Scientist: This site on a DUF86 domain-containing protein from Hymenobacter is mostly helical and mixes hydrophobic side chains with acidic ones. How does a nanobody cover the former without burying the latter unpaired?

The target: MHIRDEVLFLQRCRSAYELGTIIHDETLSRAVVRSLEIIGEATKHVPLAWRDAYSQVQWKGIAGIRDRMIHHYFDIDFEIVAAVLENDLDTLGKTVALMLSELIDNPLHFS

The starting nanobody: EVQLVESGGGQVETGGSLRLSCQASGSISEFSALAWFRQRPGKEREFVATIFRSSGKTTYGSSVKGRFTISRDNAKSTVYLQMNSLKPEDTAVYYCYARRGFPGSWGQGTQVTVSS

In silico complex, binder last:
């Protein structure tokens, strides 16, 4: 649930603003970075069986996204932020939608 | 704090070209991103182009993609914007921008005027 909500927010940001605007605007970039951190933390709680079943998502990279984005003294690597918004976001969103559909249709599969 | 000074602005006819330069007072190799923004008459400042420090990867605003090219020369501490196929809607004050964290540093701007 949290992953889906954050992905939808990030997709709205990408739809409303050019990438260069997002990464160079302090308010937008702070919101985006926070959403990515929330996604990373929530990913750690996705069961291993689900991560194995939906291997199209780079789960390890997403779970470690804070370490990928944040360097020495909390210096943020905005190239990583831009790459995730461009390349990874839609696959994650589609996959989470499939996972939620499976939970609704097949709740006993969920454990 | 770094000082940024733009140059190369001026008046040019539609379809023409200009090359803007941005001279930094110190090394530009320490900034995570270098960028150009512009402010068109009656509009808010808008993103034009950025170049990232480590990869050299570039990203452009949708209205300038394919026509403008951002580049840098670290030895000269200079950022460039090559503007081709200029249109009257490209008329604006162009600002150089350098950022490691926030806030970034802005130049004073250079006027570009594209006549019909």
């Amino acid at each position: 649930m949290h992953i889906r909500d954050e992905v939808l927010f990030l997709q709205r940001c990408r739809s409303a603003y050019e990438l260069g605007t997002i990464i160079h605007d302090e308010t937008l970039s702070r919101a985006v970075v926070r959403s990515l951190e929330i996604i990373g933390e929530a990913t750690k709680h996705v069961p291993l069986a689900w991560r194995d079943a939906y291997s199209q998502v780079q789960w390890k990279g997403i779970a470690g996204i804070r370490d990928r984005m944040i360097h020495h003294y909390f210096d943020i690597d905005f190239e990583i932020v831009a790459a995730v918004l461009e390349n990874d976001l839609d696959t994650l969103g589609k996959t989470v939608a499939l996972m939620l559909s499976e939970l609704i249709d097949n709740p006993l599969h969920f454990s | 704090e770094v000082q940024l000074v733009e140059s190369g602005g001026g008046q040019v006819e539609t379809g023409g070209s200009l090359r803007l330069s941005c001279q930094a007072s110190g090394s530009i190799s320490e900034f995570s991103a270098l960028a150009w923004f512009r402010q068109r008459p009656g509009k808010e400042r808008e993103f034009v182009a950025t170049i990232f420090r480590s990869s050299g990867k570039t990203t452009y605003g949708s209205s300038v993609k394919g026509r403008f090219t951002i580049s840098r020369d670290n030895a000269k501490s200079t950022v460039y914007l090559q503007m081709n196929s200029l249109k009257p809607e490209d008329t604006a004050v162009y600002y150089c921008y350098a950022r490691r964290g926030f806030p970034g540093s802005w130049g004073q701007g250079t006027q570009v005027t594209v006549s019909s």

Colleague: Initially, binder A35, F37, F47, T50 and Y97 surround target H24, while binder F52 lies against target I23, F78 and E79. Numbering is sequential along each chain, not by an antibody scheme. All structures and binding effects here are model predictions, and experiments might disagree.

Scientist: What do S55A and K57R do in the binder's CDR2?

Colleague: Together they are predicted to be neutral, so the working design stays. Alanine gives up serine's hydrogen bond to target E79. Arginine keeps lysine's salt bridge with target E86 and adds packing on E79 and A83, which may compensate.

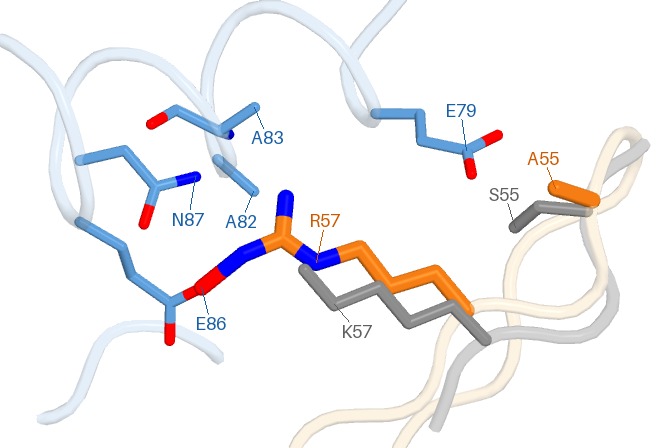
K57R and S55A near target E79, A83 and E86, with old side chains gray, new ones orange and target residues blue. Throughout, dashed lines are the polar contacts of just the one model drawn; the text follows the consensus of the predictions, so the two can differ.

Scientist: How about S55N with R99M in CDR3?

Colleague: That scores far below the working design and is dropped. S55 bonded to target E79, while R99 hydrogen-bonded to target H24 and the I23 backbone and touched F78. Methionine cannot replace those bonds, but with no reliable placement of the binder, the cause is unclear.

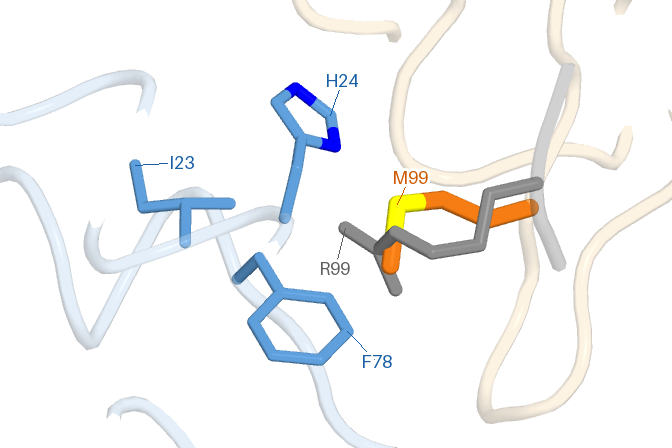
R99M with target I23, H24 and F78.

Scientist: And R99T alone?

Colleague: Predicted affinity holds steady, and the edit is not kept. Threonine retains the contact with target F78 but loses arginine's hydrogen bonds. Binder S32 and R100 gain bonds to the target's I76 backbone, perhaps offsetting that. Arginine itself seems dispensable.

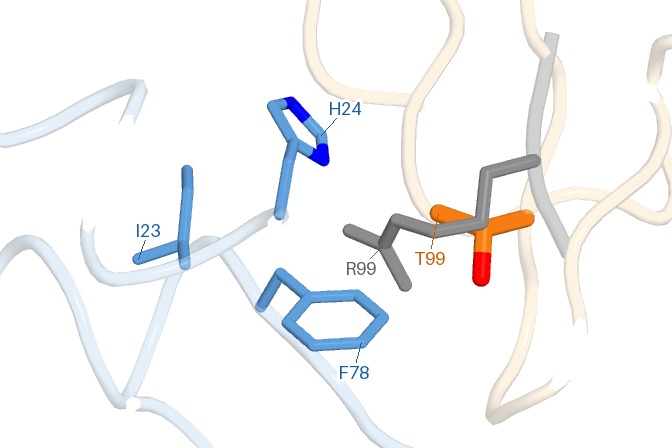
R99T beside target I23, H24 and F78.

Scientist: What if T50L, R99H and R100N come together?

Colleague: The step is predicted to be neutral, leaving the working design unchanged. Leucine loses threonine's hydrogen bond to target H24, histidine packs on target I23 and F78 without arginine's bonds, and position 100 loses a faint contact with target D75. New packing elsewhere, including binder W106 on H24, may balance this.

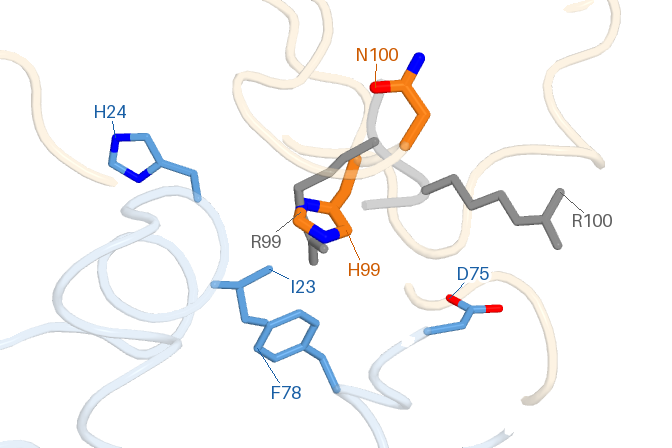
R99H and R100N with target I23, H24, D75 and F78.

Scientist: What comes of F52Y and R100L?

Colleague: They score about level and are not adopted. Tyrosine covers target I23, F78 and E79 as phenylalanine did, suggesting room for a hydroxyl. Leucine rests against target D75, which arginine only grazed, while binder S62 loses a hydrogen bond to target E18.

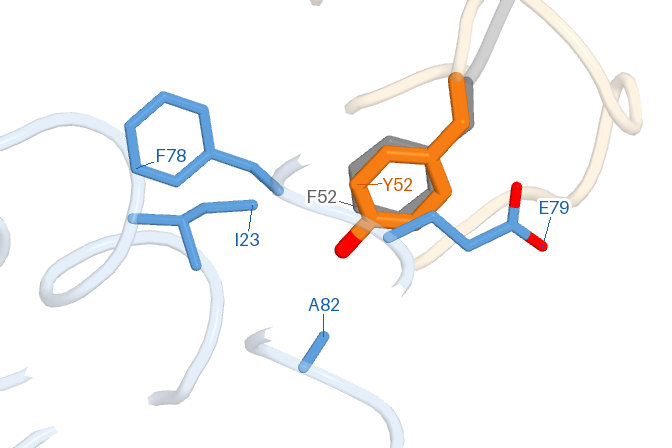
F52Y against target I23, F78, E79 and A82.

Scientist: And F52K?

Colleague: Predicted affinity decreases sharply, so F52 stays. No dependable bound arrangement emerges. Lysine might pair with target E79, but it probably cannot replace a flat, nonpolar ring against target I23 and F78.

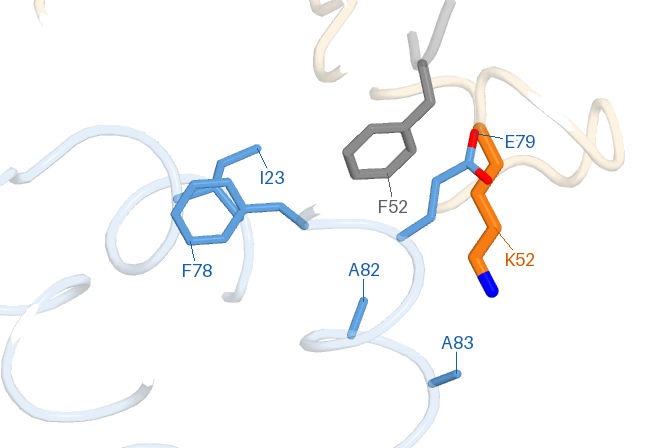
F52K among target I23, F78, E79 and A82.

Scientist: What about Y97W and R99Q in CDR3?

Colleague: The pair is predicted to be strongly deleterious and is discarded. Y97 lay against target H24, and R99 hydrogen-bonded to it. Tryptophan might crowd that spot, but the complex is too uncertain to show this or separate the edits.

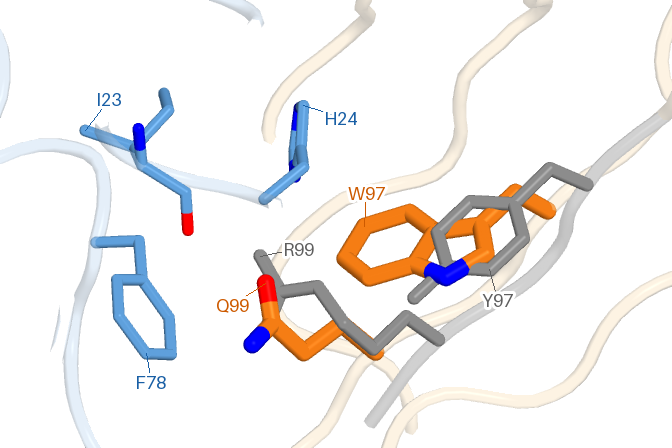
Y97W and R99Q near target I23, H24 and F78.

Scientist: How do S54R, K57S and R99K fare?

Colleague: Predicted affinity increases, and all three enter the working design. Position 54 trades a hydrogen bond to target E79 for a salt bridge with D77, while position 57 gives up its bridge to target E86 and bonds to E79. K99 replaces arginine's hydrogen bonds with one to target S29 and a salt bridge to E26. Binder R53 also pairs with target D75. Better charge matching is a plausible explanation, though no edit can take sole credit.

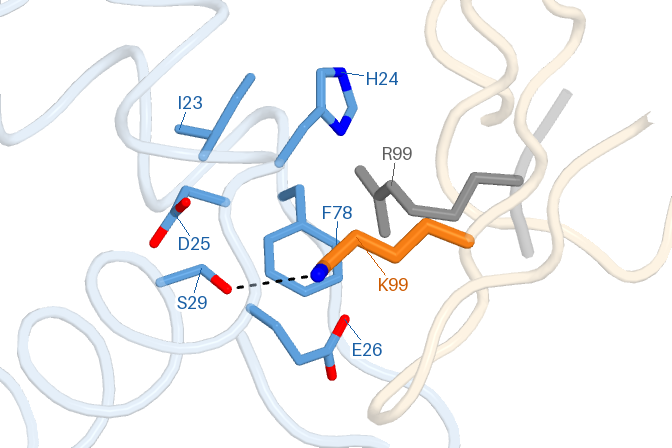
R99K with target I23, H24, E26, S29 and F78.

Scientist: What does P103S do in CDR3?

Colleague: It is predicted to be beneficial and is carried forward. Proline only brushed target E26 and R30, and serine just brushes E26, so direct contact explains little. Removing proline's constraint may let the loop resettle: binder K99 now packs on target I23 and bonds to its backbone, although binder S32 and Y97 lose hydrogen bonds.

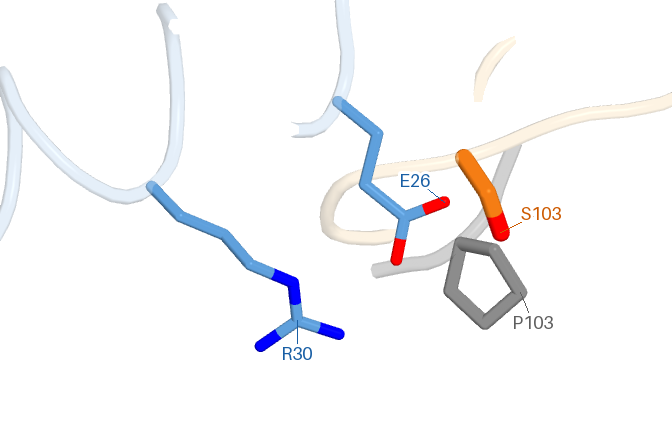
P103S near target E26 and R30.

Scientist: Suppose S32N in CDR1 joins T50G and S57R?

Colleague: That combination scores below the working design and is set aside. Asparagine, where serine made little contact, bonds to the target's I76 backbone and packs on F78. Arginine swaps serine's bond to target E79 for a bridge to E86. Glycine loses threonine's packing and hydrogen bond at target H24, a possible cost, though an earlier step tolerated losing that bond.

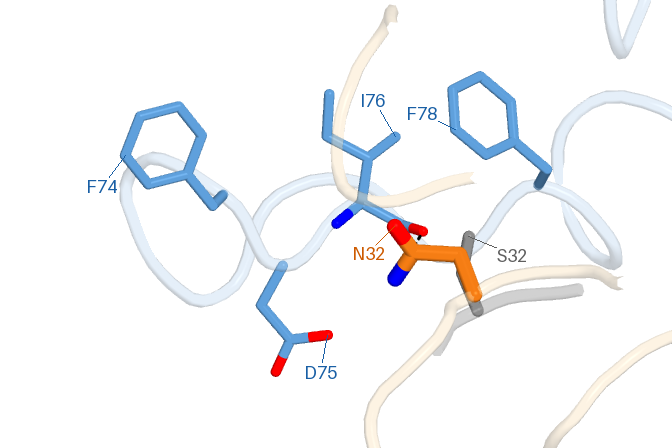
S32N with target F74, D75, I76 and F78.

Scientist: And E30I in CDR1 with G104P in CDR3?

Colleague: Predicted affinity decreases, so neither is kept. Position 30 has no lasting target contact either way, and proline merely grazes target E26, where glycine had none. Binder K99 loses its bond to the target's I23 backbone, but other bonds appear. Proline may restrict the loop unfavorably; the contacts don't settle it.

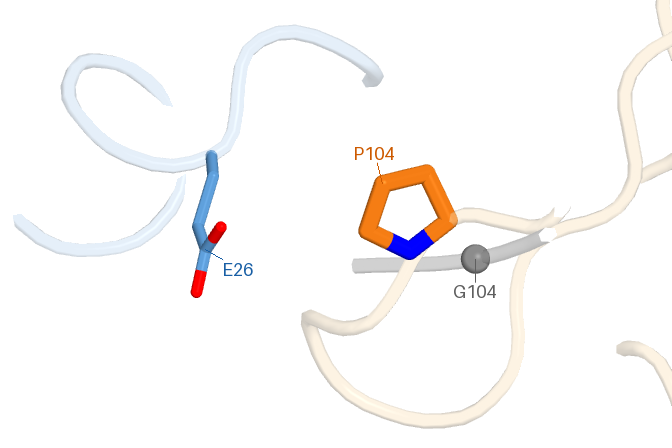
G104P near target E26.

Scientist: What happens with T59V and Y97G?

Colleague: They score above the working design, which takes on both. Valine packs against target L19, which threonine was scarcely reaching, and a nonpolar side chain suits that leucine. Glycine gives up tyrosine's contact with target H24, while binder F102 gains packing on target E26. Removing the ring may allow a better fit, but either edit could be responsible.

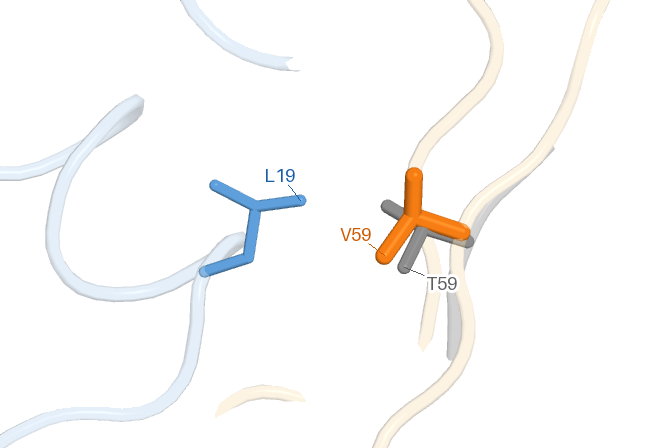
T59V beside target L19.

Scientist: What about S32N by itself?

Colleague: It is predicted to be neutral, and serine stays. Serine already bonds to the target's I76 backbone in this design. Asparagine keeps that, bonds to target D75 and packs on F78, but binder F102 loses contact with target E26. Extra contacts need not raise predicted affinity.

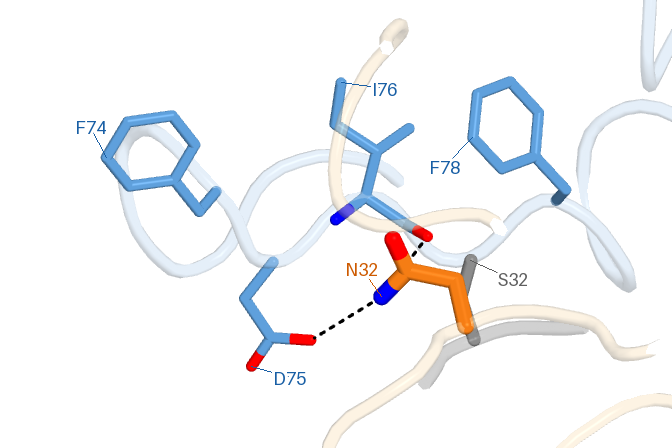
S32N near target D75, I76 and F78.

Scientist: How do F52R and S103Y turn out?

Colleague: Predicted affinity decreases steeply, and both are rejected. F52 covered target I23, F78, E79 and A82, whereas S103 hardly met target E26. The new complex is unreliable. A charge on that largely nonpolar patch would echo F52K, though the bulky tyrosine could contribute.

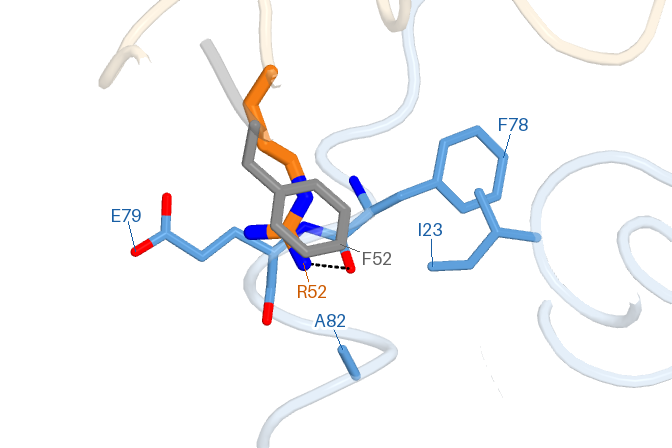
F52R with target I23, F78, E79 and A82.

Scientist: And F52M, V59I and F102Y?

Colleague: This step is predicted to be deleterious and is not retained. Isoleucine still packs on target L19, and tyrosine keeps phenylalanine's contacts with target E26, S29, R30, V33, I76 and F78. Methionine only skims the patch F52 covered, and binder S55 loses its backbone bond to target E79. Losing the ring at 52 is the likeliest cause, though it isn't isolated.

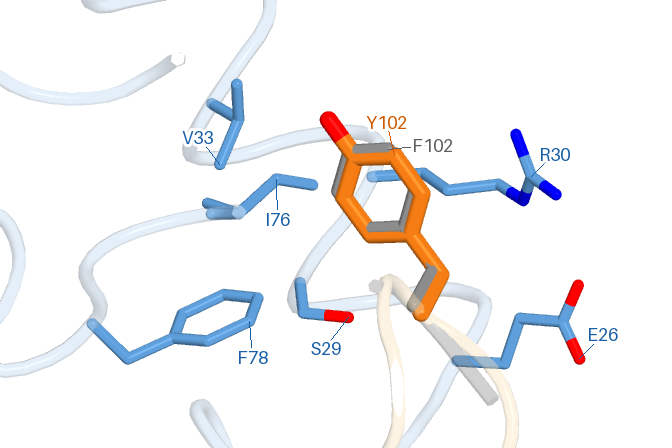
F102Y against target E26, S29, R30, V33, I76 and F78.

Scientist: What does S57M do?

Colleague: It scores about the same, so the working design keeps serine. Methionine replaces the hydrogen bond to target E79 with packing on that residue, suggesting this bond is not essential.

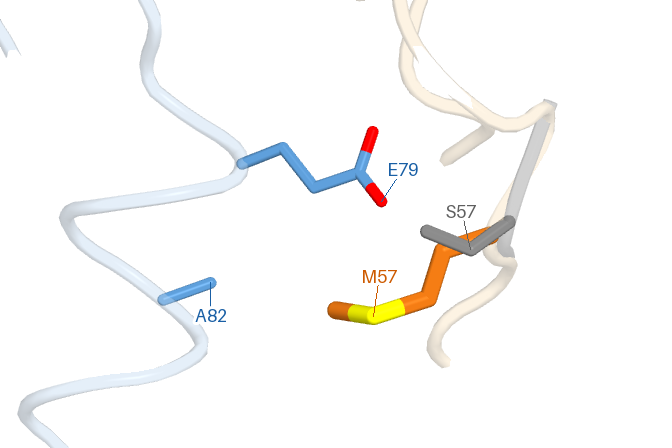
S57M beside target E79 and A82.

Scientist: Which design comes out best overall?

Colleague: The one carrying S54R, K57S, T59V, Y97G, R99K and P103S. It scores far above the start, with moderate confidence in its predicted interface.

Its sequence: EVQLVESGGGQVETGGSLRLSCQASGSISEFSALAWFRQRPGKEREFVATIFRRSGSTVYGSSVKGRFTISRDNAKSTVYLQMNSLKPEDTAVYYCGAKRGFSGSWGQGTQVTVSS

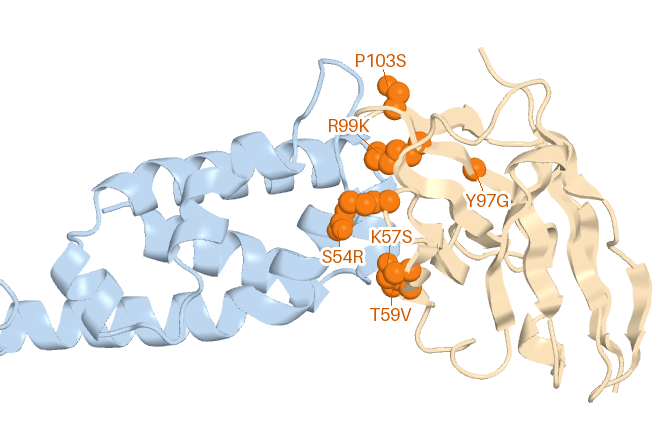
The whole final complex, with the target pale blue, the binder pale orange and side chains that differ from the start as orange spheres.

Scientist: So what does this target want from a binder?

Colleague: The predictions favor an aromatic ring at binder position 52, over target I23 and F78. In the best design, binder F102 covers the patch around target V33 and I76, V59 meets target L19, and A35, F37 and T50 surround target H24. Along the target's acidic stretch, the favored arrangement pairs binder R53 with D75 and R54 with D77 and E79, with small hydrogen-bonding serines at 55 and 57.

In CDR3, the predictions favor serine over proline at 103 and, as parts of combined edits, glycine at 97 and lysine at 99, which reaches the target's I23 backbone. Above all, they argue against a positive charge at 52. With less certainty, since other edits came along, they also disfavor methionine at 52, glycine at 50, tryptophan at 97 and proline at 104.